# A nanobody against a Sphingomonas PqqD family protein

The starting design is a 120-residue nanobody that meets its target, a PqqD family protein from Sphingomonas, mainly through its CDR3 loop.

Target sequence: MAEAEPLDAVALAVWGAALADSTLVTQSSGVIGAEVDGETVLIGVDTGRYYGFDPVGSAIWLAIATPIRVDALCAKMIAHFAGDARAITLETRTFVARLLSRGLARTAD

Starting nanobody: QVQLQESGGGLVQPGGSLRLSCAASGLVSGILAMSWYRQAPGKERELVATTRYETDTEQYADSVKGRFTISRDNAKNTVSLQMNSLKPEDTAVYYCNLLHREGGMTEEYWGQGTQVTVSS

A model of the two together, with the target as the first chain:
């Protein structure tokens, strides 16, 4: 799987904020994952590349195991984590963009 | 995507020196550490040296302390390994490794390796 040049953190936040609420996002099929001490560990099957997610990223990852709308995903994260809803939404959308940029997630129509 | 390019390997006589270089492309921020590993034929890959960005500290395998020096150029995202007083036991493929963390995601990247051969 060819990946685009990595976006910097600002560009990922902009891209995440621009995702349509109705966009469906789901895990890509080319990864093998496990949970280790509340964090997610993935290996890309075709690339052999390692990825680790903290507990917030792990929750997002699990929530997109099946296709979910971006707005529904953000609502789940707001319900799951105590805190500022705007900050949780921004963090969730930015993380989704990060997953998309690595090919770990994909959009579904 | 991050790519690591090693250079500087080659054939050298015992007691000689080499300087390895590794350039990281595609990153803007978030490097936690850059490291050199090596793997000799029939052996497991072993850590040689690490430079940690947040603490600005270095660590070395006991077998290379006093002979090898890791250094970095943060403006170019380049790490180097100065290898002095080389021994035949240092013969191996040397790999650059980069640990990146940003936005709740940790990623590890490896270079393709560069051969170092210490022989008379």
């Amino acid at each position: 799987m060819a990946e685009a040049e990595p976006l910097d953190a600002v560009a990922l936040a902009v891209w995440g904020a621009a995702l349509a609420d109705s966009t469906l996002v789901t895990q890509s099929s080319g990864v093998i994952g496990a949970e280790v001490d509340g964090e997610t560990v993935l290996i890309g099957v075709d690339t052999g590349r390692y990825y680790g997610f903290d507990p917030v990223g792990s929750a997002i990852w699990l929530a997109i195991a099946t296709p979910i709308r971006v707005d529904a995903l953000c609502a789940k994260m707001i319900a799951h984590f105590a805190g500022d809803a705007r900050a949780i939404t921004l963090e969730t959308r930015t993380f989704v963009a990060r997953l998309l940029s690595r090919g770990l997630a994909r959009t579904a129509d | 995507q991050v790519q690591l390019q090693e250079s500087g390997g080659g054939l050298v006589q015992p007691g000689g020196s080499l300087r390895l270089s590794c350039a990281a492309s595609g990153l803007v921020s978030g490097i936690l550490a850059m490291s050199w590993y090596r793997q000799a034929p029939g052996k497991e890959r072993e850590l040689v040296a690490t430079t940690r960005y947040e603490t600005d500290t270095e660590q070395y395998a006991d077998s290379v302390k006093g002979r090898f020096t890791i250094s970095r150029d943060n403006a170019k995202n380049t790490v180097s390994l100065q290898m002095n007083s080389l021994k035949p036991e240092d013969t191996a493929v040397y790999y650059c490794n980069l640990l990146h963390r940003e936005g709740g995601m940790t990623e590890e990247y490896w270079g393709q390796g560069t051969q170092v051969t210490v022989s008379s």

Numbering runs sequentially along each chain, without an antibody scheme. All structures and binding effects described here are computed, and none is measured.

CDR3 lies along a target strand, with backbone hydrogen bonds from binder Gly104 to target Asp54 and from binder Thr106 to target Gly52. Binder Met105 rests against target Phe53, Phe95 and Arg98, while binder Glu107 forms a salt bridge with target Arg102. Each trial makes substitutions in the nanobody and is compared with the parent sequence, the best design so far.

## The CDR3 strand and its surroundings

Trial 1. What happens when M105F and E108Y are made together?

Prediction: The pair is strongly disfavored by the calculation. In the parent sequence, Met105 touches target Phe53, Phe95 and Arg98, and Glu108 lies against target Tyr50. The variant cannot be placed reliably. Rigid rings may fit less easily than these flexible side chains, but neither substitution is tested alone.

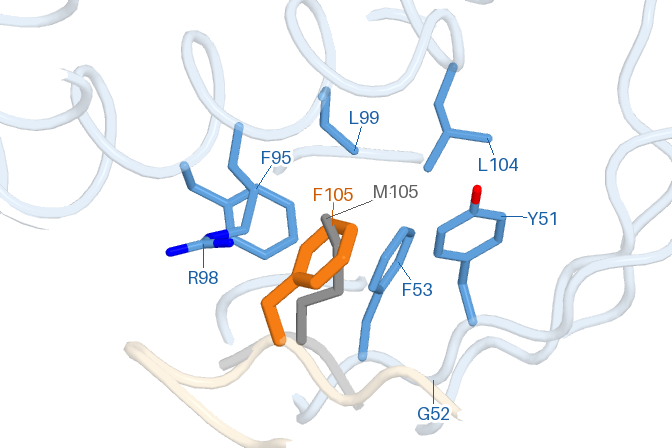
M105F near target Phe53, Phe95 and Arg98, with the old side chain gray, the new one orange and target residues blue. Here and below, any dashes link polar atoms that lie close in one sampled model; the text counts only contacts that most of the models share.

Trial 2. How does M105F fare with T106V?

Prediction: The variant is predicted to bind far worse, and its position is uncertain. Valine keeps the shape of Thr106, beside target Gly52, but lacks its hydroxyl. That loss or the ring at 105 could be responsible.

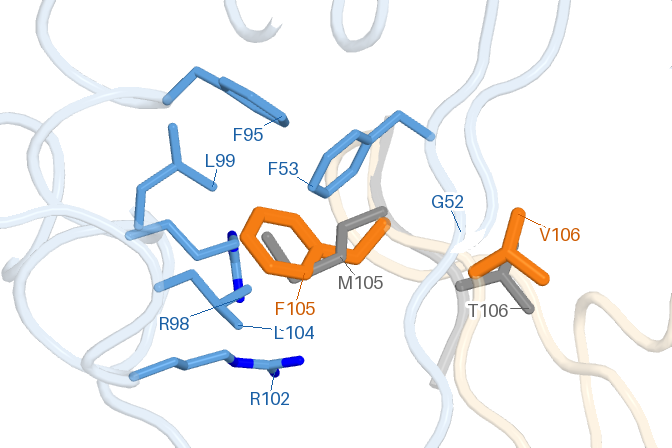
M105F and T106V near target Gly52, Phe53 and Phe95.

Trial 3. What does T106L do alone?

Prediction: It is computed to be highly unfavorable. Thr106 touches target Gly52 and pairs with its backbone, whereas the leucine variant finds no dependable binding mode. A small, polar side chain that suits a strand may matter here.

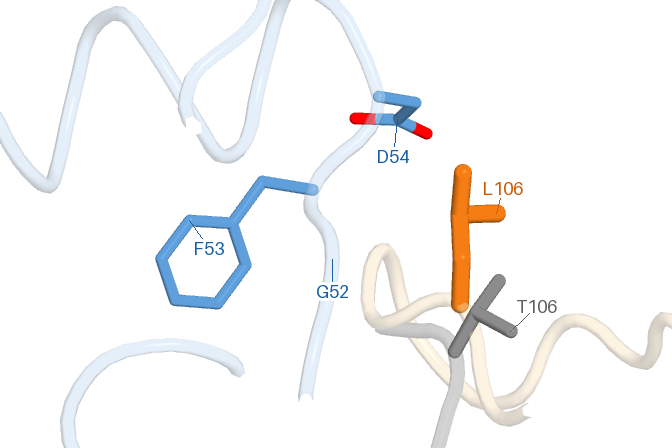
T106L beside target Gly52, Phe53 and Asp54.

Trial 4. What follows from V28T, E102L, G104D and Y109K?

Prediction: The modelled interface deteriorates sharply, leaving no trustworthy arrangement. Originally Val28 has no steady contact, Glu102 grazes target Ala9 and Arg98, Gly104 bonds to target Asp54, and Tyr109 leans on target Arg49. The new Asp104 and Lys109 could each face a like charge, a plausible but unseparated cost.

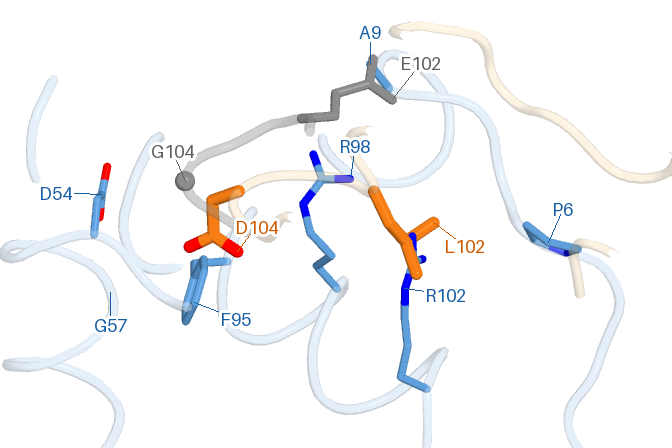
G104D and E102L, laid onto the earlier design's pose, near target Ala9, Asp54 and Arg98.

Trial 5. What is the effect of G26T with E107A?

Prediction: This design is far inferior by the score and does not dock convincingly. Gly26 only brushes target Glu5, but Glu107 contacts target Tyr51 and pairs with target Arg102. Removing that carboxylate is the likelier cause.

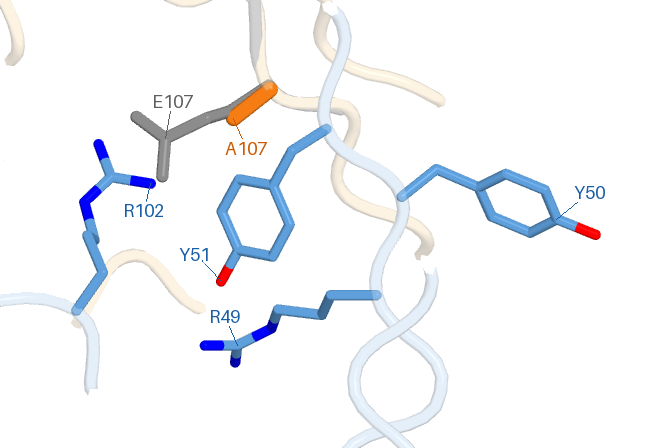
E107A near target Tyr51 and Arg102.

Trial 6. How do H100I, G103K, M105S and Y109F perform?

Prediction: The calculation strongly disfavors them and yields no reliable complex. Previously His100 skims target Arg102, Gly103 skims target Phe95 and Arg98, and Tyr109 meets target Arg49. Serine would give up most of Met105's nonpolar surface, and Lys103 would put positive charge near that Arg98. Either could contribute.

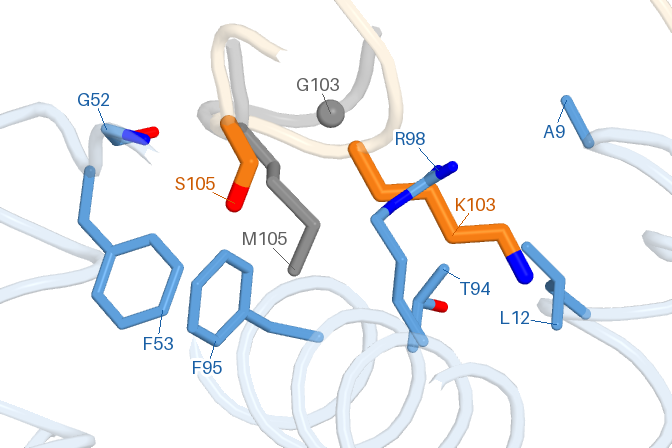
M105S and G103K, laid onto the earlier design's pose, near target Phe53, Phe95 and Arg98.

Trial 7. What comes of M105Y with Y109W?

Prediction: Binding is expected to be much worse, with no settled placement. Both side chains grow, one facing the target's Phe53 and Phe95 and the other its Arg49. Crowding is possible, though its source is unresolved.

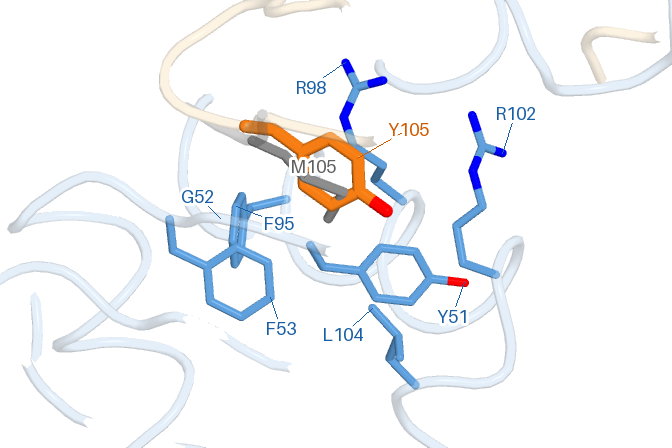
M105Y near target Phe53, Phe95 and Arg98.

Trial 8. What do G103R and T106I do together?

Prediction: They are computed to be very unfavorable, and the complex is poorly defined. Arginine replaces a glycine close to target Arg98, while isoleucine replaces the threonine at target Gly52. Isoleucine branches like threonine, so branching is apparently not enough to sustain this variant. The starting design is still the parent sequence.

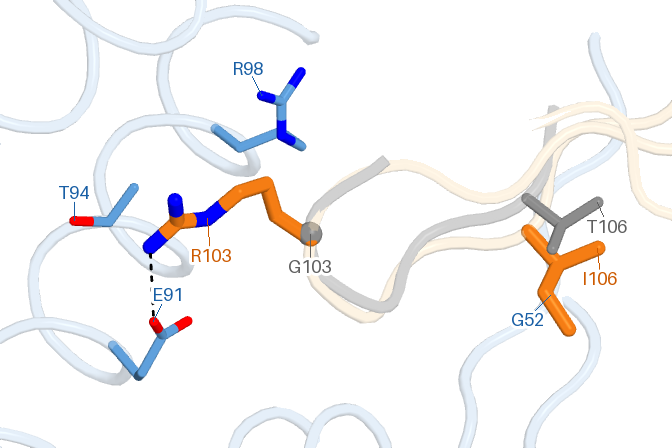
T106I and G103R near target Gly52, Thr94 and Arg98.

## Around target Asp54, Arg102 and Tyr50

Trial 9. What does G104H do alone?

Prediction: The modelled interface improves, and G104H enters the parent sequence. Glycine offers only a backbone hydrogen bond to target Asp54. Histidine keeps it, adds another hydrogen bond to that residue, and nestles against target Asp54, Val56 and Phe95. A ring with polar nitrogens seems well matched to this partly acidic, partly nonpolar site.

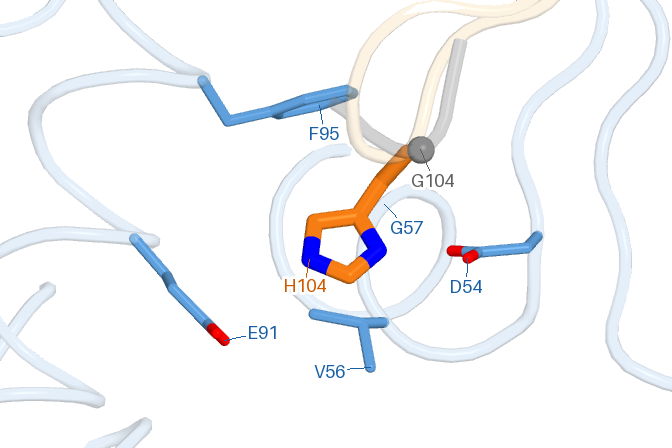
G104H among target Asp54, Val56 and Phe95.

Trial 10. How does T106W fare with E107Y?

Prediction: The pair is far inferior by the score. Trp106 keeps the backbone bond to target Gly52 and reaches target Tyr51. Tyr107 still touches that tyrosine but trades the salt bridge with target Arg102 for a hydrogen bond. The nanobody shifts, bringing its Glu102 to target Arg102 and its Met105 to target Leu104. These new contacts apparently do not make up for the disturbance.

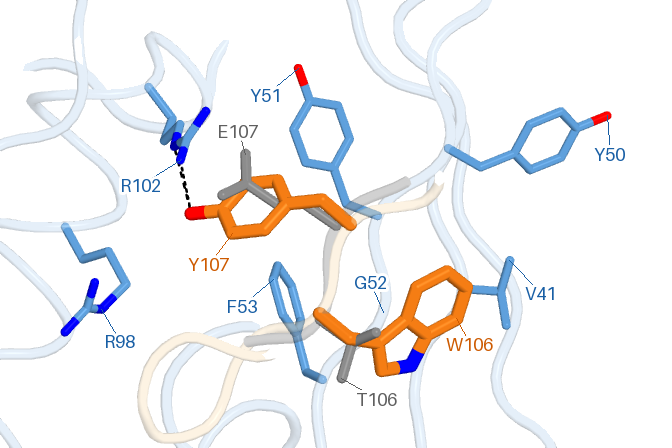
T106W and E107Y near target Tyr51, Gly52 and Arg102.

Trial 11. What results from V28I with E107R?

Prediction: The variant is predicted to bind much worse and has no credible docked position. Val28 has no lasting target contact, so suspicion falls on the charge reversal at 107, where the partner of target Arg102 would now repel it.

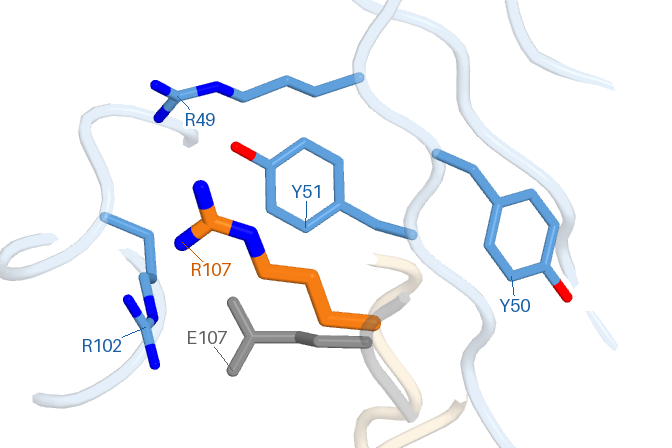
E107R near target Arg49, Tyr51 and Arg102.

Trial 12. What happens with E102A and E108D?

Prediction: The calculation favors the pair, and both are carried forward. In this parent sequence, Glu102 bonds to the backbone of target Ala9 and forms a salt bridge with target Arg98; alanine merely grazes that arginine. Asp108 keeps Glu108's contact with target Tyr50 and adds hydrogen bonds involving the backbone, to both Tyr50 and Arg49. The nanobody shifts, and its Leu99 also meets target Tyr50. Closer strand pairing may outweigh the lost salt bridge, but the credit is shared.

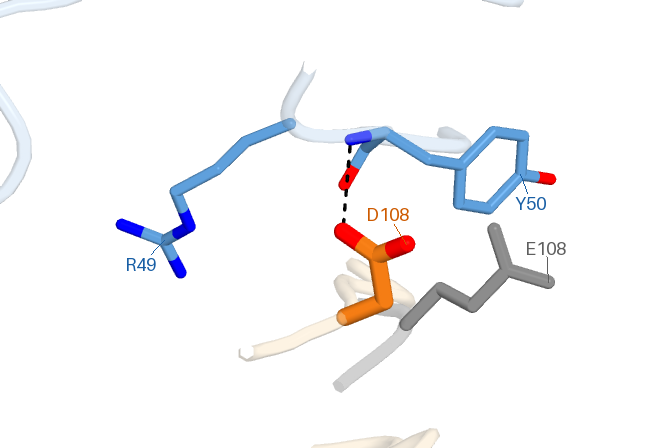
E108D beside target Arg49 and Tyr50.

Trial 13. What is the effect of S29R with H104F?

Prediction: The combination is computed to be unfavorable. Arg29 loses serine's faint contact with target Ala4. Phe104 keeps the backbone bond and extends to target Gly57, Ile60 and Glu91, while binder Tyr109 gains a hydrogen bond to target Arg102. However, histidine's extra hydrogen bond to target Asp54 disappears, suggesting that polarity matters more here than broader contact.

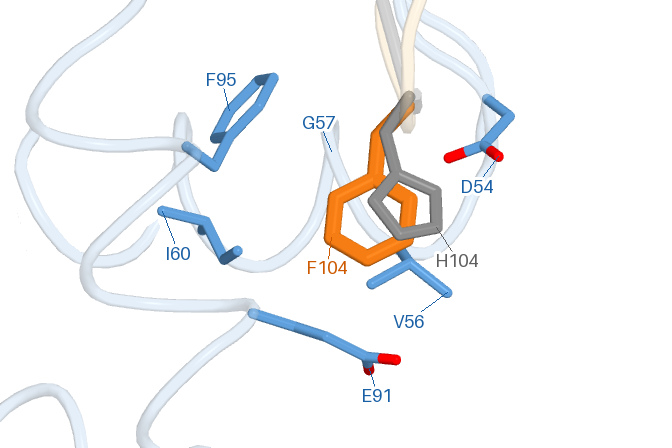
H104F among target Asp54, Val56, Ile60, Glu91 and Phe95.

## CDR1 and the sides of the interface

Trial 14. How do L27E, E54D, H100R and Y109M perform?

Prediction: The design is superior by the score and becomes the parent sequence. Leu27 has no steady contact, whereas Glu27 forms salt bridges with target Arg98 and Arg102. It also makes a backbone hydrogen bond with target Asp8, despite their like charges. Binder position 54, in CDR2, remains unengaged. Arg100, replacing an unengaged histidine, approaches the same target arginines, and Met109 keeps tyrosine's contact with target Arg49. The nanobody shifts, bringing its Gln1 against target Arg102. The new salt bridges plausibly outweigh the repulsions, though no substitution is isolated.

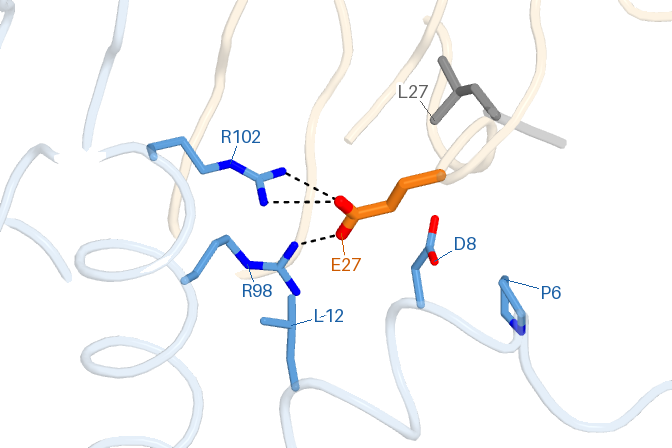
L27E near target Asp8, Arg98 and Arg102.

Trial 15. What follows from S29Y, G103P, T106R and D108N?

Prediction: The modelled interface deteriorates greatly. Tyr29 goes from serine's light touch on target Pro6 to contacts with Pro6, Asp8 and Arg102. Pro103 newly meets target Arg98, while binder His104 and Met105 gain target Glu91 and Tyr51, respectively. But Arg106 loses threonine's contact with target Tyr50, and Asn108 loses the bond to target Arg49. Both retain only their backbone pairing, so a weakened grip on the strand may explain the decline.

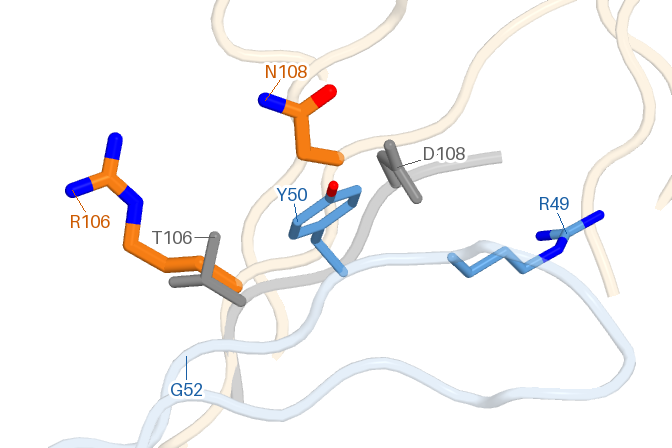
T106R and D108N along target Arg49, Tyr50 and Gly52.

Trial 16. What do V28T and L32I do together?

Prediction: The variant is predicted to bind better, and both substitutions are kept. Neither CDR1 position touches the target steadily, before or after, so the contacts do not explain the gain.

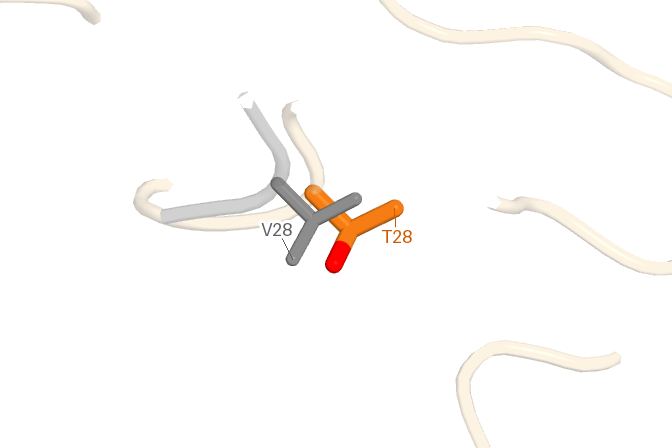
V28T, with no target residue close enough to be drawn.

## The whole interface

The best design comes from trial 16 and carries L27E, V28T, L32I, E54D, H100R, E102A, G104H, E108D and Y109M. It is predicted to bind far better than the start, with a confidently modelled interface.

Final nanobody: QVQLQESGGGLVQPGGSLRLSCAASGETSGIIAMSWYRQAPGKERELVATTRYDTDTEQYADSVKGRFTISRDNAKNTVSLQMNSLKPEDTAVYYCNLLRRAGHMTEDMWGQGTQVTVSS

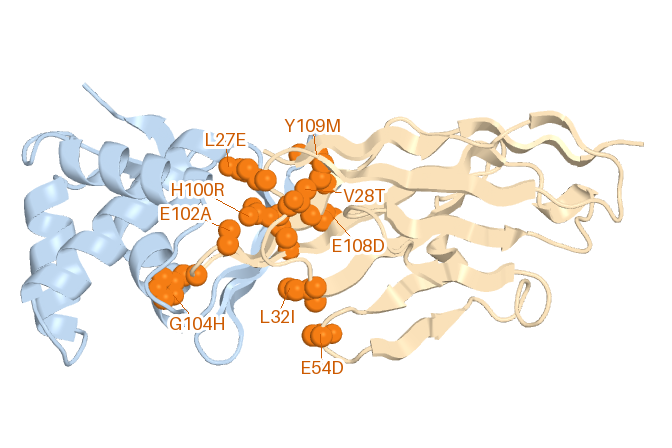
The final complex, with the target pale blue, the binder pale orange and side chains that differ from the start as orange spheres.

The predictions favor a CDR3 that pairs with the target strand, through binder Thr106 at target Gly52 and binder Asp108 at target Arg49 and Tyr50. At binder position 104 they favor histidine, whose polar ring bonds to target Asp54 and Glu91 while touching Val56 and Phe95. At 105 they favor flexible, nonpolar methionine against target Phe53, Phe95 and Arg98.

Complementary charges complete the modelled interface. Binder Glu107 pairs with target Arg49 and Arg102, binder Glu27 with target Arg102, and binder Arg100 with target Asp8.

The calculations argue against larger or nonpolar residues at 106, rings or serine at 105, aspartate or phenylalanine at 104, and loss of the acid at 107. Only G104H and T106L are tested alone, so the other preferences are inferred from combinations.